The starting design was a 66-residue minibinder with two helices and two strands. Its first strand lay along the helices of its target, a bacterial nucleotidyltransferase, and the loop after its second strand reached a neighboring, partly hydrophobic patch.

Target sequence: MATNRTNHLNDVLITHRISKEEALLVKHKNKRDEIVTALKNNYGVEIYDPFNSGSYAKNTAVNKKFDFDLMAPFKRNAFSTLKEMYESVYDFLNEKYSGEAIVRKQKVSIGIEFYADDDNDVVKVDVVPGRELNNDQYKDDKKLNLYVYYQFGKMEAGSDYIRSNVSAQVSNIKENANKVDLRKIIRLLKIWKIHNNKIPKSFFIELITIKAFDKKDVSGSLWDKLKIVMEYIKDNVETVSLPDPGNGGNEVADSLSDWDKSNMSSDMEYMIDRIEDNSDNIKIYFPLNDKFPIEEESKNQYSSSNAGFSVPPATRFG

Starting binder: SVEEAEKIFLEGLKLLPPNVDLDLFSYENDDGSYTFVVAFNPKIDATEEDIKIAKETAKQVKEVIK

A model of the two together, with the target as the first chain:
């Protein structure tokens, strides 16, 4: 029996729902809350409320791979320099968590990777320290300066920084008029990226998908919509401009080499051709998450004029 | 039709608190009819009240789509 492309993509999305990892999600929440409390206790009035960023905040997370990104926004006068801010946060988190986690300096963040627990679950939280540009300005425009840390020892650029507006990055998806379709397509392309170990970063995929929705009439079945976006990427990835909505000077298209862009274009063309030739090929590029099989009863419900609905299971939060 | 169900679903989404989300999936049956699945996607910060509102909204969407 030939695969129905849209029905399969629905199953792919359902098996990759972040809510399927309920216990792991609670573990991440608990560690996130501990870190938020620790930061607030240590820095007091010098820190604004830390908050989630990244794919989870954007509703584009999938259960195959997720980290919590936690923004730690500081007042202008909390530190003399961005380097002092970054090093202070690293030193604090390392002192507090090194007995139960690996704490690493990363390009703009401090990564906290807790040791695997009895269930073999690993919780990872990336803390991103940022400082407002001017006294009290963060309350108005949410802009932060981030310190850029160079890891390779042969060069340190302690004066380098990246201006960021993470709230604008989150709003660009959550406030999008096409957000329901948009997040489905972003999740599907992230599943493709993860399963096939592809180079483009999630933020690149996010922005090029938004651009596709701006430039094309993305309509029809879920397969039709995915195909339209994949065709847009095929045709445009090598030339498109993808400005960061939180920092207009950051061209996200520059995160890929010309070679990587050409490969992404070819990947899209090849997948479209293979799936159009034989609908079963959709399973190769957009696989189910075998950890969470589809319940047959919820899938087999039938109605021509009365829609069948499954009520999702209650989600527990610790 | 699928388009009509999607419009009804989008109106339902406007009623949700910010920490809760729903997805609509439309499955094509062998005879050309459609089966719709509404999936609940709570955020980890969702309260018990947020979940209650989302469940009631999903129920209302299901009734209107019928």
């Amino acid at each position: 029996m030939a695969t129905n492309r849209t029905n399969h993509l629905n199953d792919v999305l359902i098996t990759h729902r972040i809510s399927k990892e309920e216990a792991l999600l609670v573990k991440h929440k608990n560690k996130r809350d501990e870190i938020v409390t620790a930061l607030k206790n240590n820095y007091g009035v010098e820190i604004y409320d830390p908050f989630n960023s990244g794919s989870y905040a954007k509703n584009t997370a999938v259960n195959k791979k997720f980290d919590f990104d936690l923004m730690a926004p500081f007042k202008r006068n909390a530190f003399s320099t961005l380097k002092e801010m970054y090093e202070s946060v690293y030193d604090f988190l390392n002192e507090k968590y090194s007995g139960e986690a690996i704490v690493r300096k990363q390009k703009v963040s401090i990564g906290i990777e807790f040791y695997a627990d009895d269930d073999n679950d690993v919780v990872k939280v990336d803390v991103v320290p940022g400082r407002e540009l001017n006294n009290d300005q963060y309350k108005d425009d949410k802009k932060l300066n981030l310190y850029v840390y160079y890891q390779f020892g042969k060069m340190e650029a302690g004066s380098d920084y990246i201006r960021s507006n993470v709230s604008a990055q989150v709003s660009n998806i959550k406030e999008n008029a096409n957000k329901v379709d948009l997040r489905k397509i972003i999740r599907l392309l992230k599943i493709w990226k993860i399963h096939n170990n592809k180079i483009p970063k999630s933020f690149f995929i996010e922005l090029i998908t938004i651009k596709a929705f701006d430039k094309k009439d993305v309509s029809g079945s879920l397969w039709d919509k995915l195909k339209i976006v994949m065709e847009y990427i095929k045709d445009n990835v090598e030339t498109v401009s993808l400005p960061d909505p939180g920092n207009g000077g950051n061209e996200v298209a520059d995160s890929l080499s010309d070679w990587d862009k050409s490969n992404m274009s070819s990947d899209m063309e090849y997948m479209i051709d293979r799936i159009e030739d034989n609908s079963d090929n959709i399973k190769i590029y957009f696989p189910l998450n075998d950890k969470f099989p589809i319940e047959e009863e919820s899938k087999n419900q039938y109605s021509s004029s009365n829609a069948g609905f499954s009520v999702p299971p209650a989600t527990r939060f610790g | 039709s699928v388009e009509e169900a999607e419009k009804i679903f989008l109106e339902g989404l406007k009623l949700l608190p910010p920490n809760v989300d729903l997805d609509l999936f439309s499955y094509e049956n062998d005879d050309g009819s459609y089966t719709f699945v509404v999936a609940f996607n709570p955020k980890i910060d969702a309260t018990e009240e947020d979940i209650k509102i989302a469940k009631e909204t999903a129920k209302q969407v299901k009734e209107v789509i019928k």

The binder's strand residues Phe25 and Tyr27 rested against the target's helix spanning Asn7 to Ile14, while Asp21 and Asp23 paired with target arginines. From the binder's loop, Ile44 reached the target's Leu25, Lys29, Tyr56 and Phe68. All structures and binding outcomes described here came from computation rather than measurement.

The first step changed the binder's asparagine 41 to aspartate, which was superior by the score and became the current lead. A hydrogen bond to the target's Arg17 turned into a salt bridge, joined by a hydrogen bond to its Ser19. Adding negative charge beside an arginine, with little change in size, probably explained the gain.

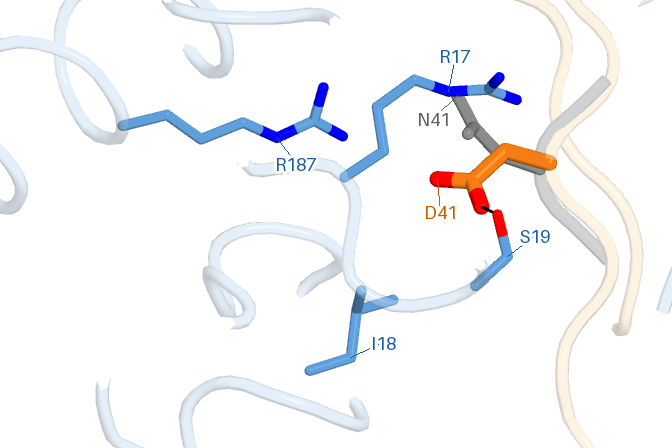
Asparagine 41 to aspartate near the target's Arg17 and Ser19, with the old side chain gray, the new one orange and target residues blue. Throughout, dashed lines are the polar contacts of just the one model drawn; the text follows the consensus of the predictions, so the two can differ.

The second step combined leucine 13 to valine, serine 26 to lysine, valine 38 to leucine and alanine 39 to phenylalanine. The score rated it superior, and all four were kept. Where alanine had only grazed the target's Arg17, the new ring lay against both Arg17 and Ile14. The other three positions changed their contacts little, making the added surface a plausible but unisolated cause.

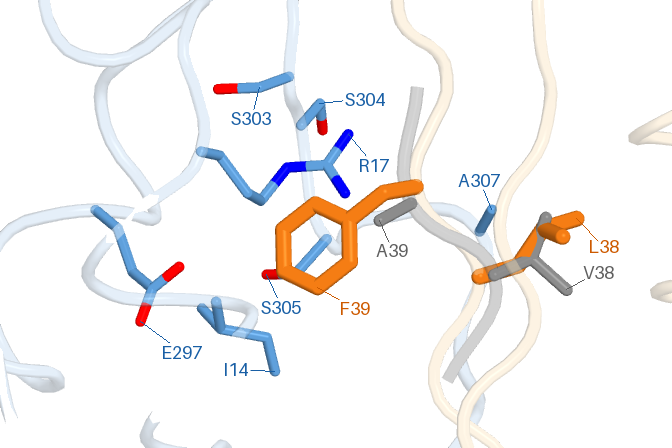
Alanine 39 to phenylalanine and valine 38 to leucine, with the target's Ile14, Arg17 and Ala307.

Next came aspartate 21 to glutamate, glutamate 28 to valine, asparagine 29 to serine and proline 42 to alanine, which scored about level, leaving the current lead unchanged. The binder's Glu21 traded the target's Arg183 for Arg187. Position 28 lost the target's Asn4 and Thr6, while positions 29 and 42 gained hydrogen bonds to its Arg316 and Asn306. Gains and losses may have canceled.

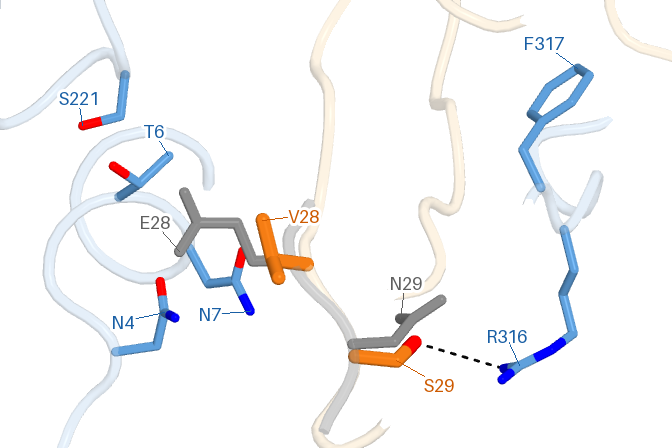
Glutamate 28 to valine and asparagine 29 to serine, with the target's Asn4, Thr6, Asn7 and Arg316.

Phenylalanine 25 to tyrosine with isoleucine 44 to phenylalanine also made no real difference to the score and was not kept. The new hydroxyl bonded to the target's Arg17, and the ring at 44 exchanged contact with its Val26 for Tyr56 and Phe68. The contacts did not explain why these additions brought nothing.

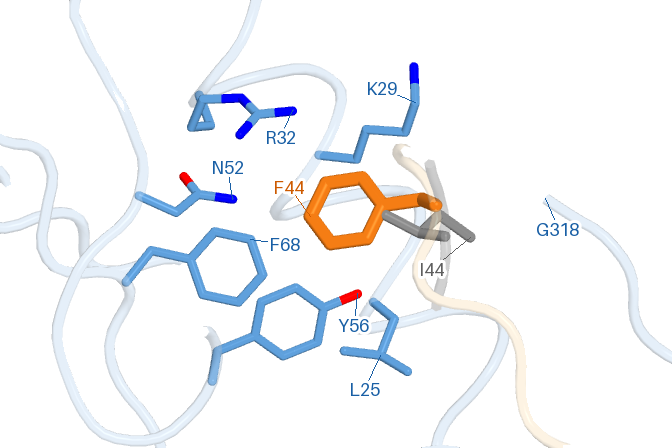
Isoleucine 44 to phenylalanine among the target's Leu25, Lys29, Tyr56 and Phe68.

Lysine 43 to glutamate, tried alone, was inferior by the score and was dropped. The lysine had lain against the target's Tyr56 and hydrogen-bonded to Asn59 and the backbone of Tyr56 and Ala57. Glutamate retained only the Asn59 bond. Losing the other contacts apparently outweighed relief from the like charge of the target's Lys174.

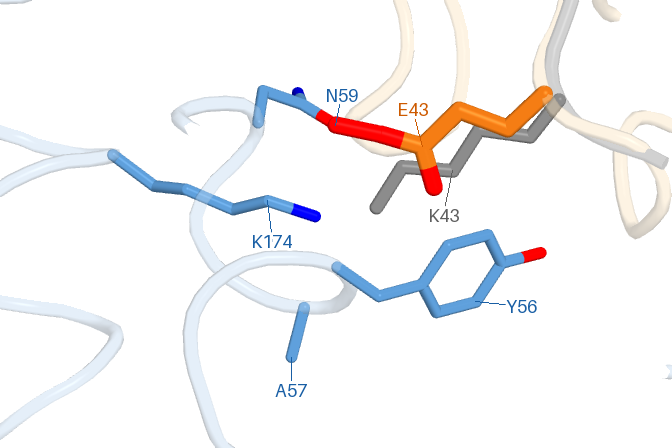
Lysine 43 to glutamate beside the target's Tyr56, Ala57, Asn59 and Lys174.

The sixth step, asparagine 29 to serine with lysine 43 to tyrosine, scored on a par with the current lead, which stayed. Neither residue at 29 held a steady contact. Unlike glutamate, the binder's Tyr43 preserved contact with the target's Tyr56 as well as Asn59, suggesting that covering this surface mattered more than carrying a positive charge.

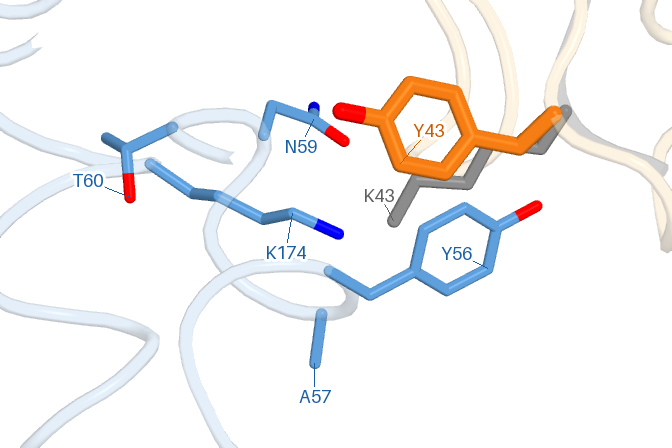
Lysine 43 to tyrosine beside the target's Tyr56, Ala57 and Asn59.

On its own, phenylalanine 25 to tyrosine left the score essentially unchanged and was set aside. Both rings touched the target's Asn10, Leu13, Ile14 and Lys184, and tyrosine added a bond to Arg17. Such a bond may only have repaid the cost of taking the hydroxyl out of water.

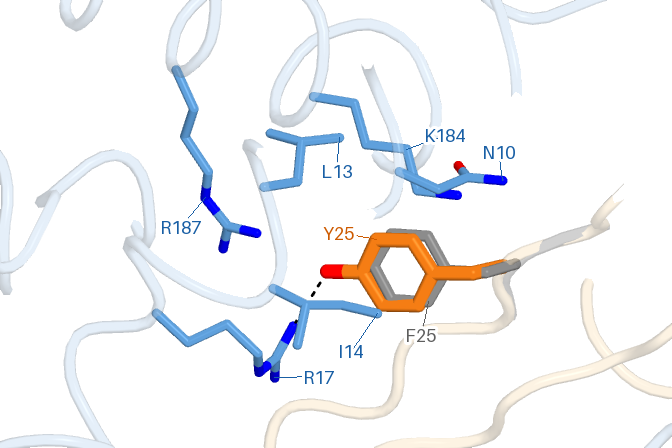
Phenylalanine 25 to tyrosine among the target's Asn10, Leu13, Ile14, Arg17 and Lys184.

Phenylalanine 40 to isoleucine and lysine 62 to glutamate together proved superior by the score and were carried forward. The phenylalanine had merely brushed the target's Arg17 and residues 302 to 304, whereas isoleucine settled against Ala307 in the target's C-terminal tail. Position 62 had no steady contact either way. A better fit at 40 or a more negative binder facing a basic site could have contributed.

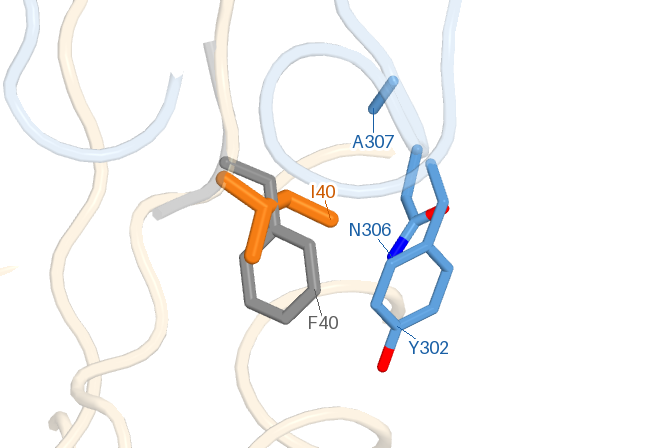
Phenylalanine 40 to isoleucine near the target's Tyr302, Asn306 and Ala307.

The ninth step brought glycine 12 to alanine, asparagine 29 to serine, leucine 38 to valine and phenylalanine 39 to tyrosine. It was inferior by the score and was discarded. Positions 12 and 29 stayed clear of the target, 38 only skimmed its tail, and 39 retained its Ile14 and Arg17 contacts. As the pose shifted, the binder's Lys43 stopped resting on the target's Tyr56, but no single cause stood out.

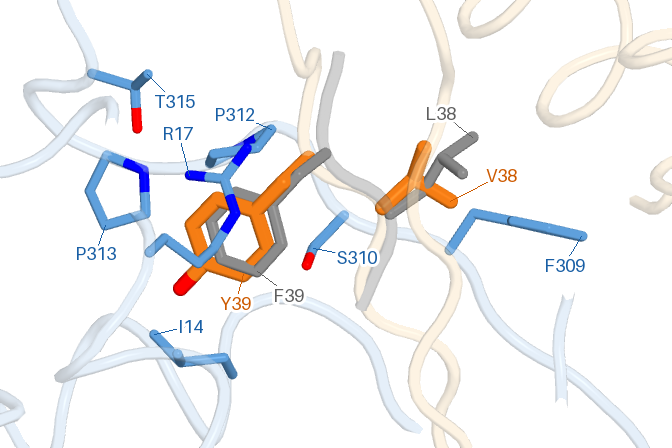
Phenylalanine 39 to tyrosine and leucine 38 to valine, with the target's Ile14, Arg17, Phe309 and Ser310.

Phenylalanine 25 to tyrosine and isoleucine 44 to phenylalanine then returned, and this time the pair scored as superior and entered the current lead. The hydroxyl now bonded to the target's Arg187. The ring at 44 spread across its Leu25, His28, Lys29, Arg32, Tyr56 and Phe68, a patch whose aromatic rings and long aliphatic stems suit a flat hydrophobic group. Since the same pair had been neutral earlier, its value seemed to depend on the intervening substitutions at 40 and 62.

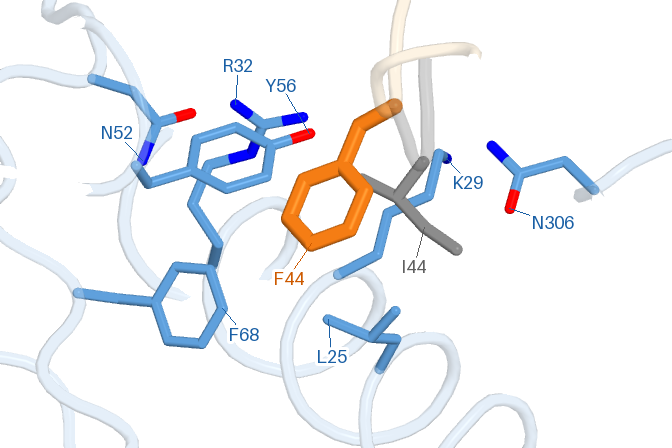
Isoleucine 44 to phenylalanine among the target's Leu25, Lys29, Arg32, Tyr56 and Phe68.

The eleventh step made lysine 26 to tyrosine, tyrosine 27 to glutamate, threonine 35 to glutamate and phenylalanine 44 to tyrosine. The result was far inferior by the score and was rejected. No reliable placement was predicted, so new contacts could not be read. Two well-seated rings had been altered at once: the binder's Tyr27, which had bonded to the target's Asp11, and Phe44.

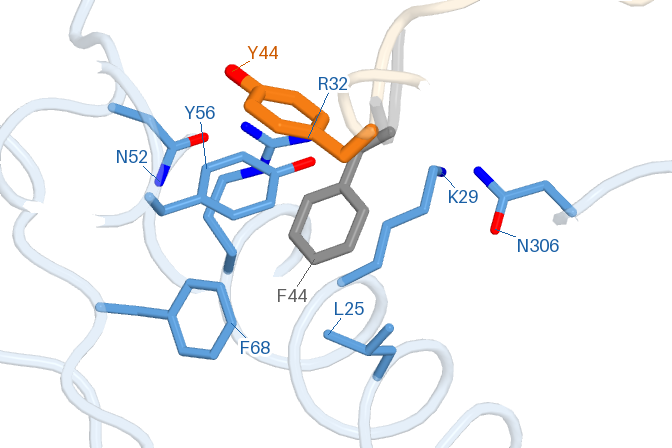
Phenylalanine 44 to tyrosine, overlaid on the earlier design's pose, with the target's Leu25, Lys29, Tyr56 and Phe68.

Phenylalanine 36 to leucine, valine 37 to isoleucine, lysine 55 to glutamate and isoleucine 65 to phenylalanine gave a design superior by the score, now the current lead. The binder's positions 36 and 65 left the target's Phe317 for Phe309, and the Leu36 backbone paired with the target's Gly308 and Ser310 like a neighboring sheet strand. The binder's Ile37 met the target's Pro312, and Glu55 formed a salt bridge with its Arg316. A firmer modelled hold on the tail probably accounted for the gain, which belonged to the set as a whole.

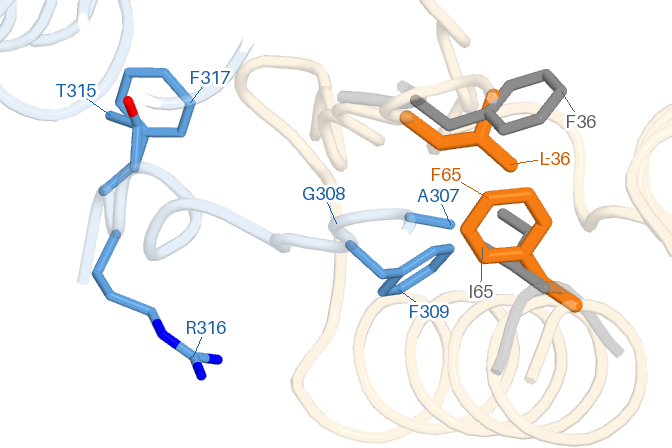
Phenylalanine 36 to leucine and isoleucine 65 to phenylalanine, with the target's Ala307, Gly308, Phe309 and Phe317.

Tyrosine 27 to glutamate with phenylalanine 44 to tyrosine was far inferior by the score and went no further. The binder's Glu27 lost the target's Ile14 and put a negative charge beside its Asp11, although it gained a salt bridge to Lys299. Of the patch around position 44, tyrosine kept only the target's Lys29 and Tyr56, perhaps because its hydroxyl fitted poorly there. This pair may also have sufficed to undo the eleventh step, but neither member was tested alone.

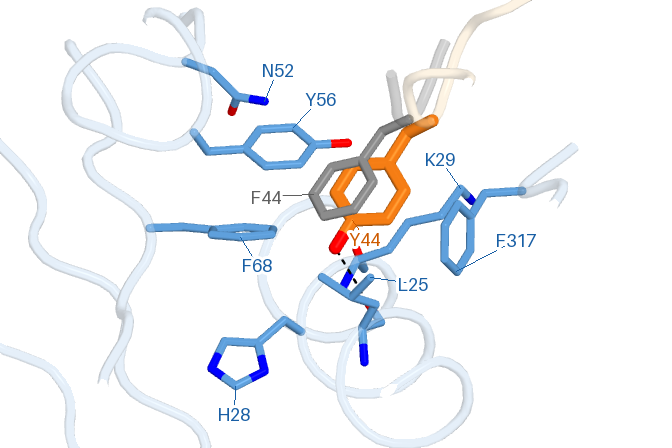
Phenylalanine 44 to tyrosine near the target's Leu25, His28, Lys29, Tyr56 and Phe68.

The fourteenth step reverted tyrosine 25 to phenylalanine and isoleucine 40 to phenylalanine. The score judged it far inferior, so the current lead stood. Position 25 lost hydrogen bonds to the target's Arg17 and Arg187, and position 40, by then seated against its Val311 and Ala314, lost steady contact altogether. The hydroxyl alone had once been neutral, which cast suspicion on the bulky ring at 40, though the hydroxyl might have mattered more in this pose.

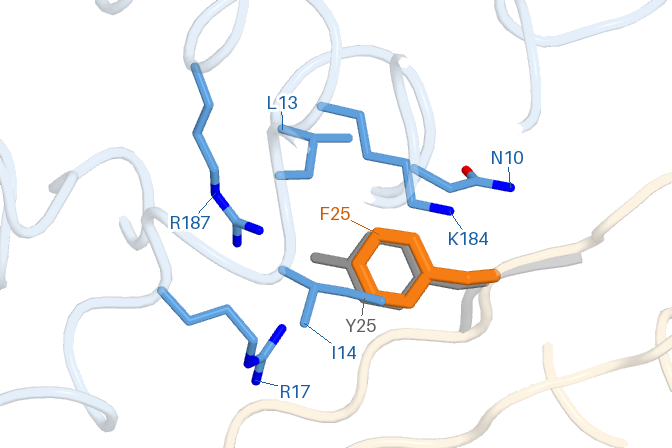
Tyrosine 25 to phenylalanine among the target's Asn10, Ile14, Arg17, Lys184 and Arg187.

Aspartate 21 to leucine with tyrosine 27 to histidine likewise scored as far inferior and was dropped. Leucine could not keep the salt bridge to the target's Arg183, and the smaller histidine touched only its Asn7, giving up Asn10, Asp11 and Ile14. The binder's Asp23 moved to the target's Arg183 at the expense of its former salt bridges, so the disruption apparently spread along the strand.

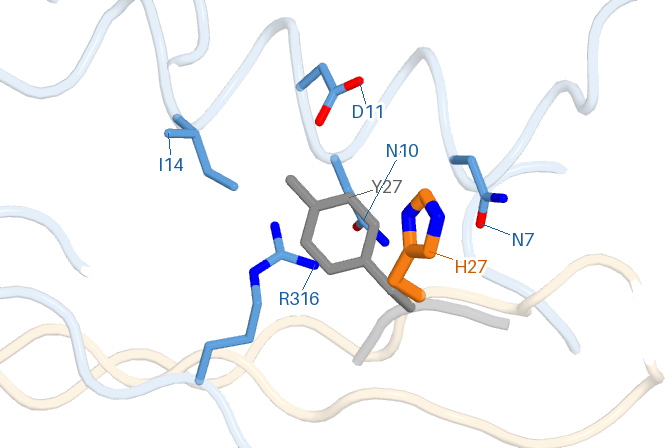
Tyrosine 27 to histidine beside the target's Asn7, Asn10, Asp11 and Ile14.

Phenylalanine 44 to isoleucine, paired with glutamate 55 to phenylalanine, was inferior by the score and was not adopted. Isoleucine kept the target's Leu25, Lys29 and backbone bond with Tyr56 but no longer covered the aromatic residues. Position 55 lost the target's Arg316, and the binder's Thr35 and Leu38 also lost tail contacts. Either substitution could have been responsible.

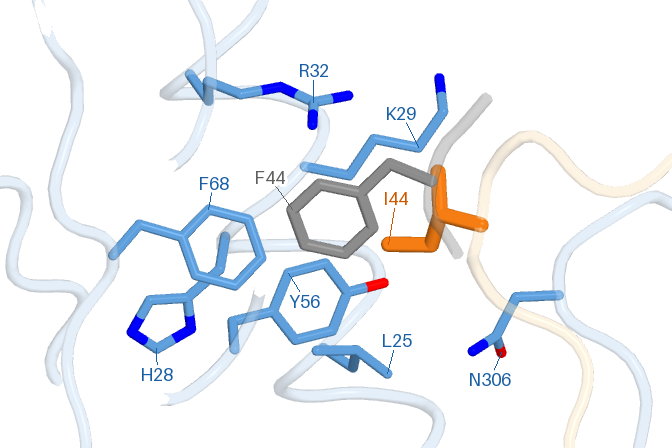
Phenylalanine 44 to isoleucine among the target's Leu25, His28, Lys29, Tyr56 and Phe68.

The seventeenth step joined valine 13 to alanine, tyrosine 27 to phenylalanine, tyrosine 34 to tryptophan and phenylalanine 65 to glutamine. It ranked as inferior by the score, and the current lead remained. Position 27 kept its packing but lost the hydrogen bond to the target's Asp11. The binder's Gln65 bonded to the backbone of the target's Phe309 but left Ala307, Ala13 gained a backbone bond to the target's Lys179, and Trp34 only grazed the tail. Those gains apparently did not offset the losses, which included salt bridges from the binder's Asp21 and Asp23.

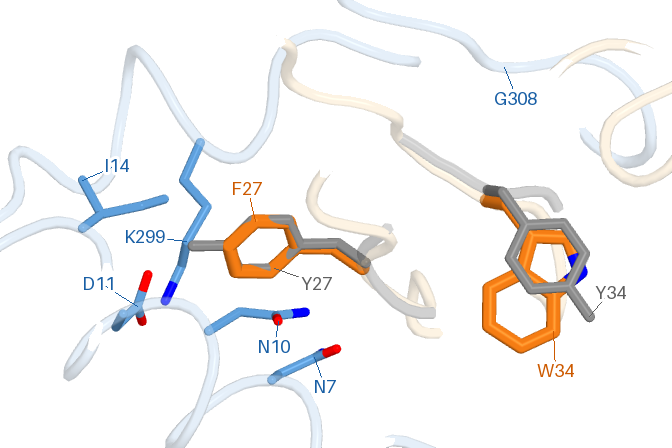
Tyrosine 27 to phenylalanine and tyrosine 34 to tryptophan, with the target's Asn7, Asp11, Ile14 and Gly308.

The best design overall came from the twelfth step and carried the substitutions of the first, second, eighth and tenth as well. It was far superior to the start by the score, with a confidently predicted interface.

Final binder: SVEEAEKIFLEGVKLLPPNVDLDLYKYENDDGSYTLILFIDPKFDATEEDIKIAEETAKQVEEVFK

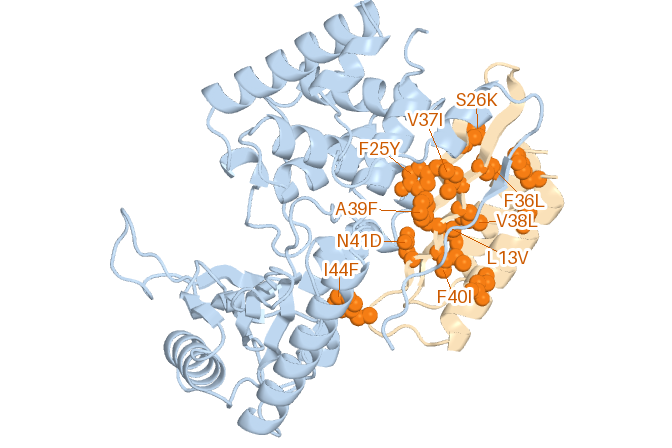
The final complex, with the target pale blue, the binder pale orange and side chains that differ from the start as orange spheres.

Overall, the predictions favored a binder that met three regions of this target. Along the first helix and nearby basic residues, they favored tyrosines at binder positions 25 and 27, phenylalanine at 39 and carboxylates at 21, 23 and 41, with Asp41 the one gain traced to a single substitution. At the patch around the target's Tyr56, they favored phenylalanine at 44 and a side chain at 43, lysine or tyrosine, able to lie against that residue. Against the tail, they favored backbone pairing through binder positions 36 and 38, aliphatic side chains at 36, 37, 38 and 40, phenylalanine at 65 and glutamate at 55.

Glutamate at binder position 43 was the one choice disfavored in isolation. The other warnings came from combined substitutions: replacing Tyr27, especially with an acid beside the target's Asp11, removing the charge at 21, restoring a ring at 40, and putting tyrosine or isoleucine at 44.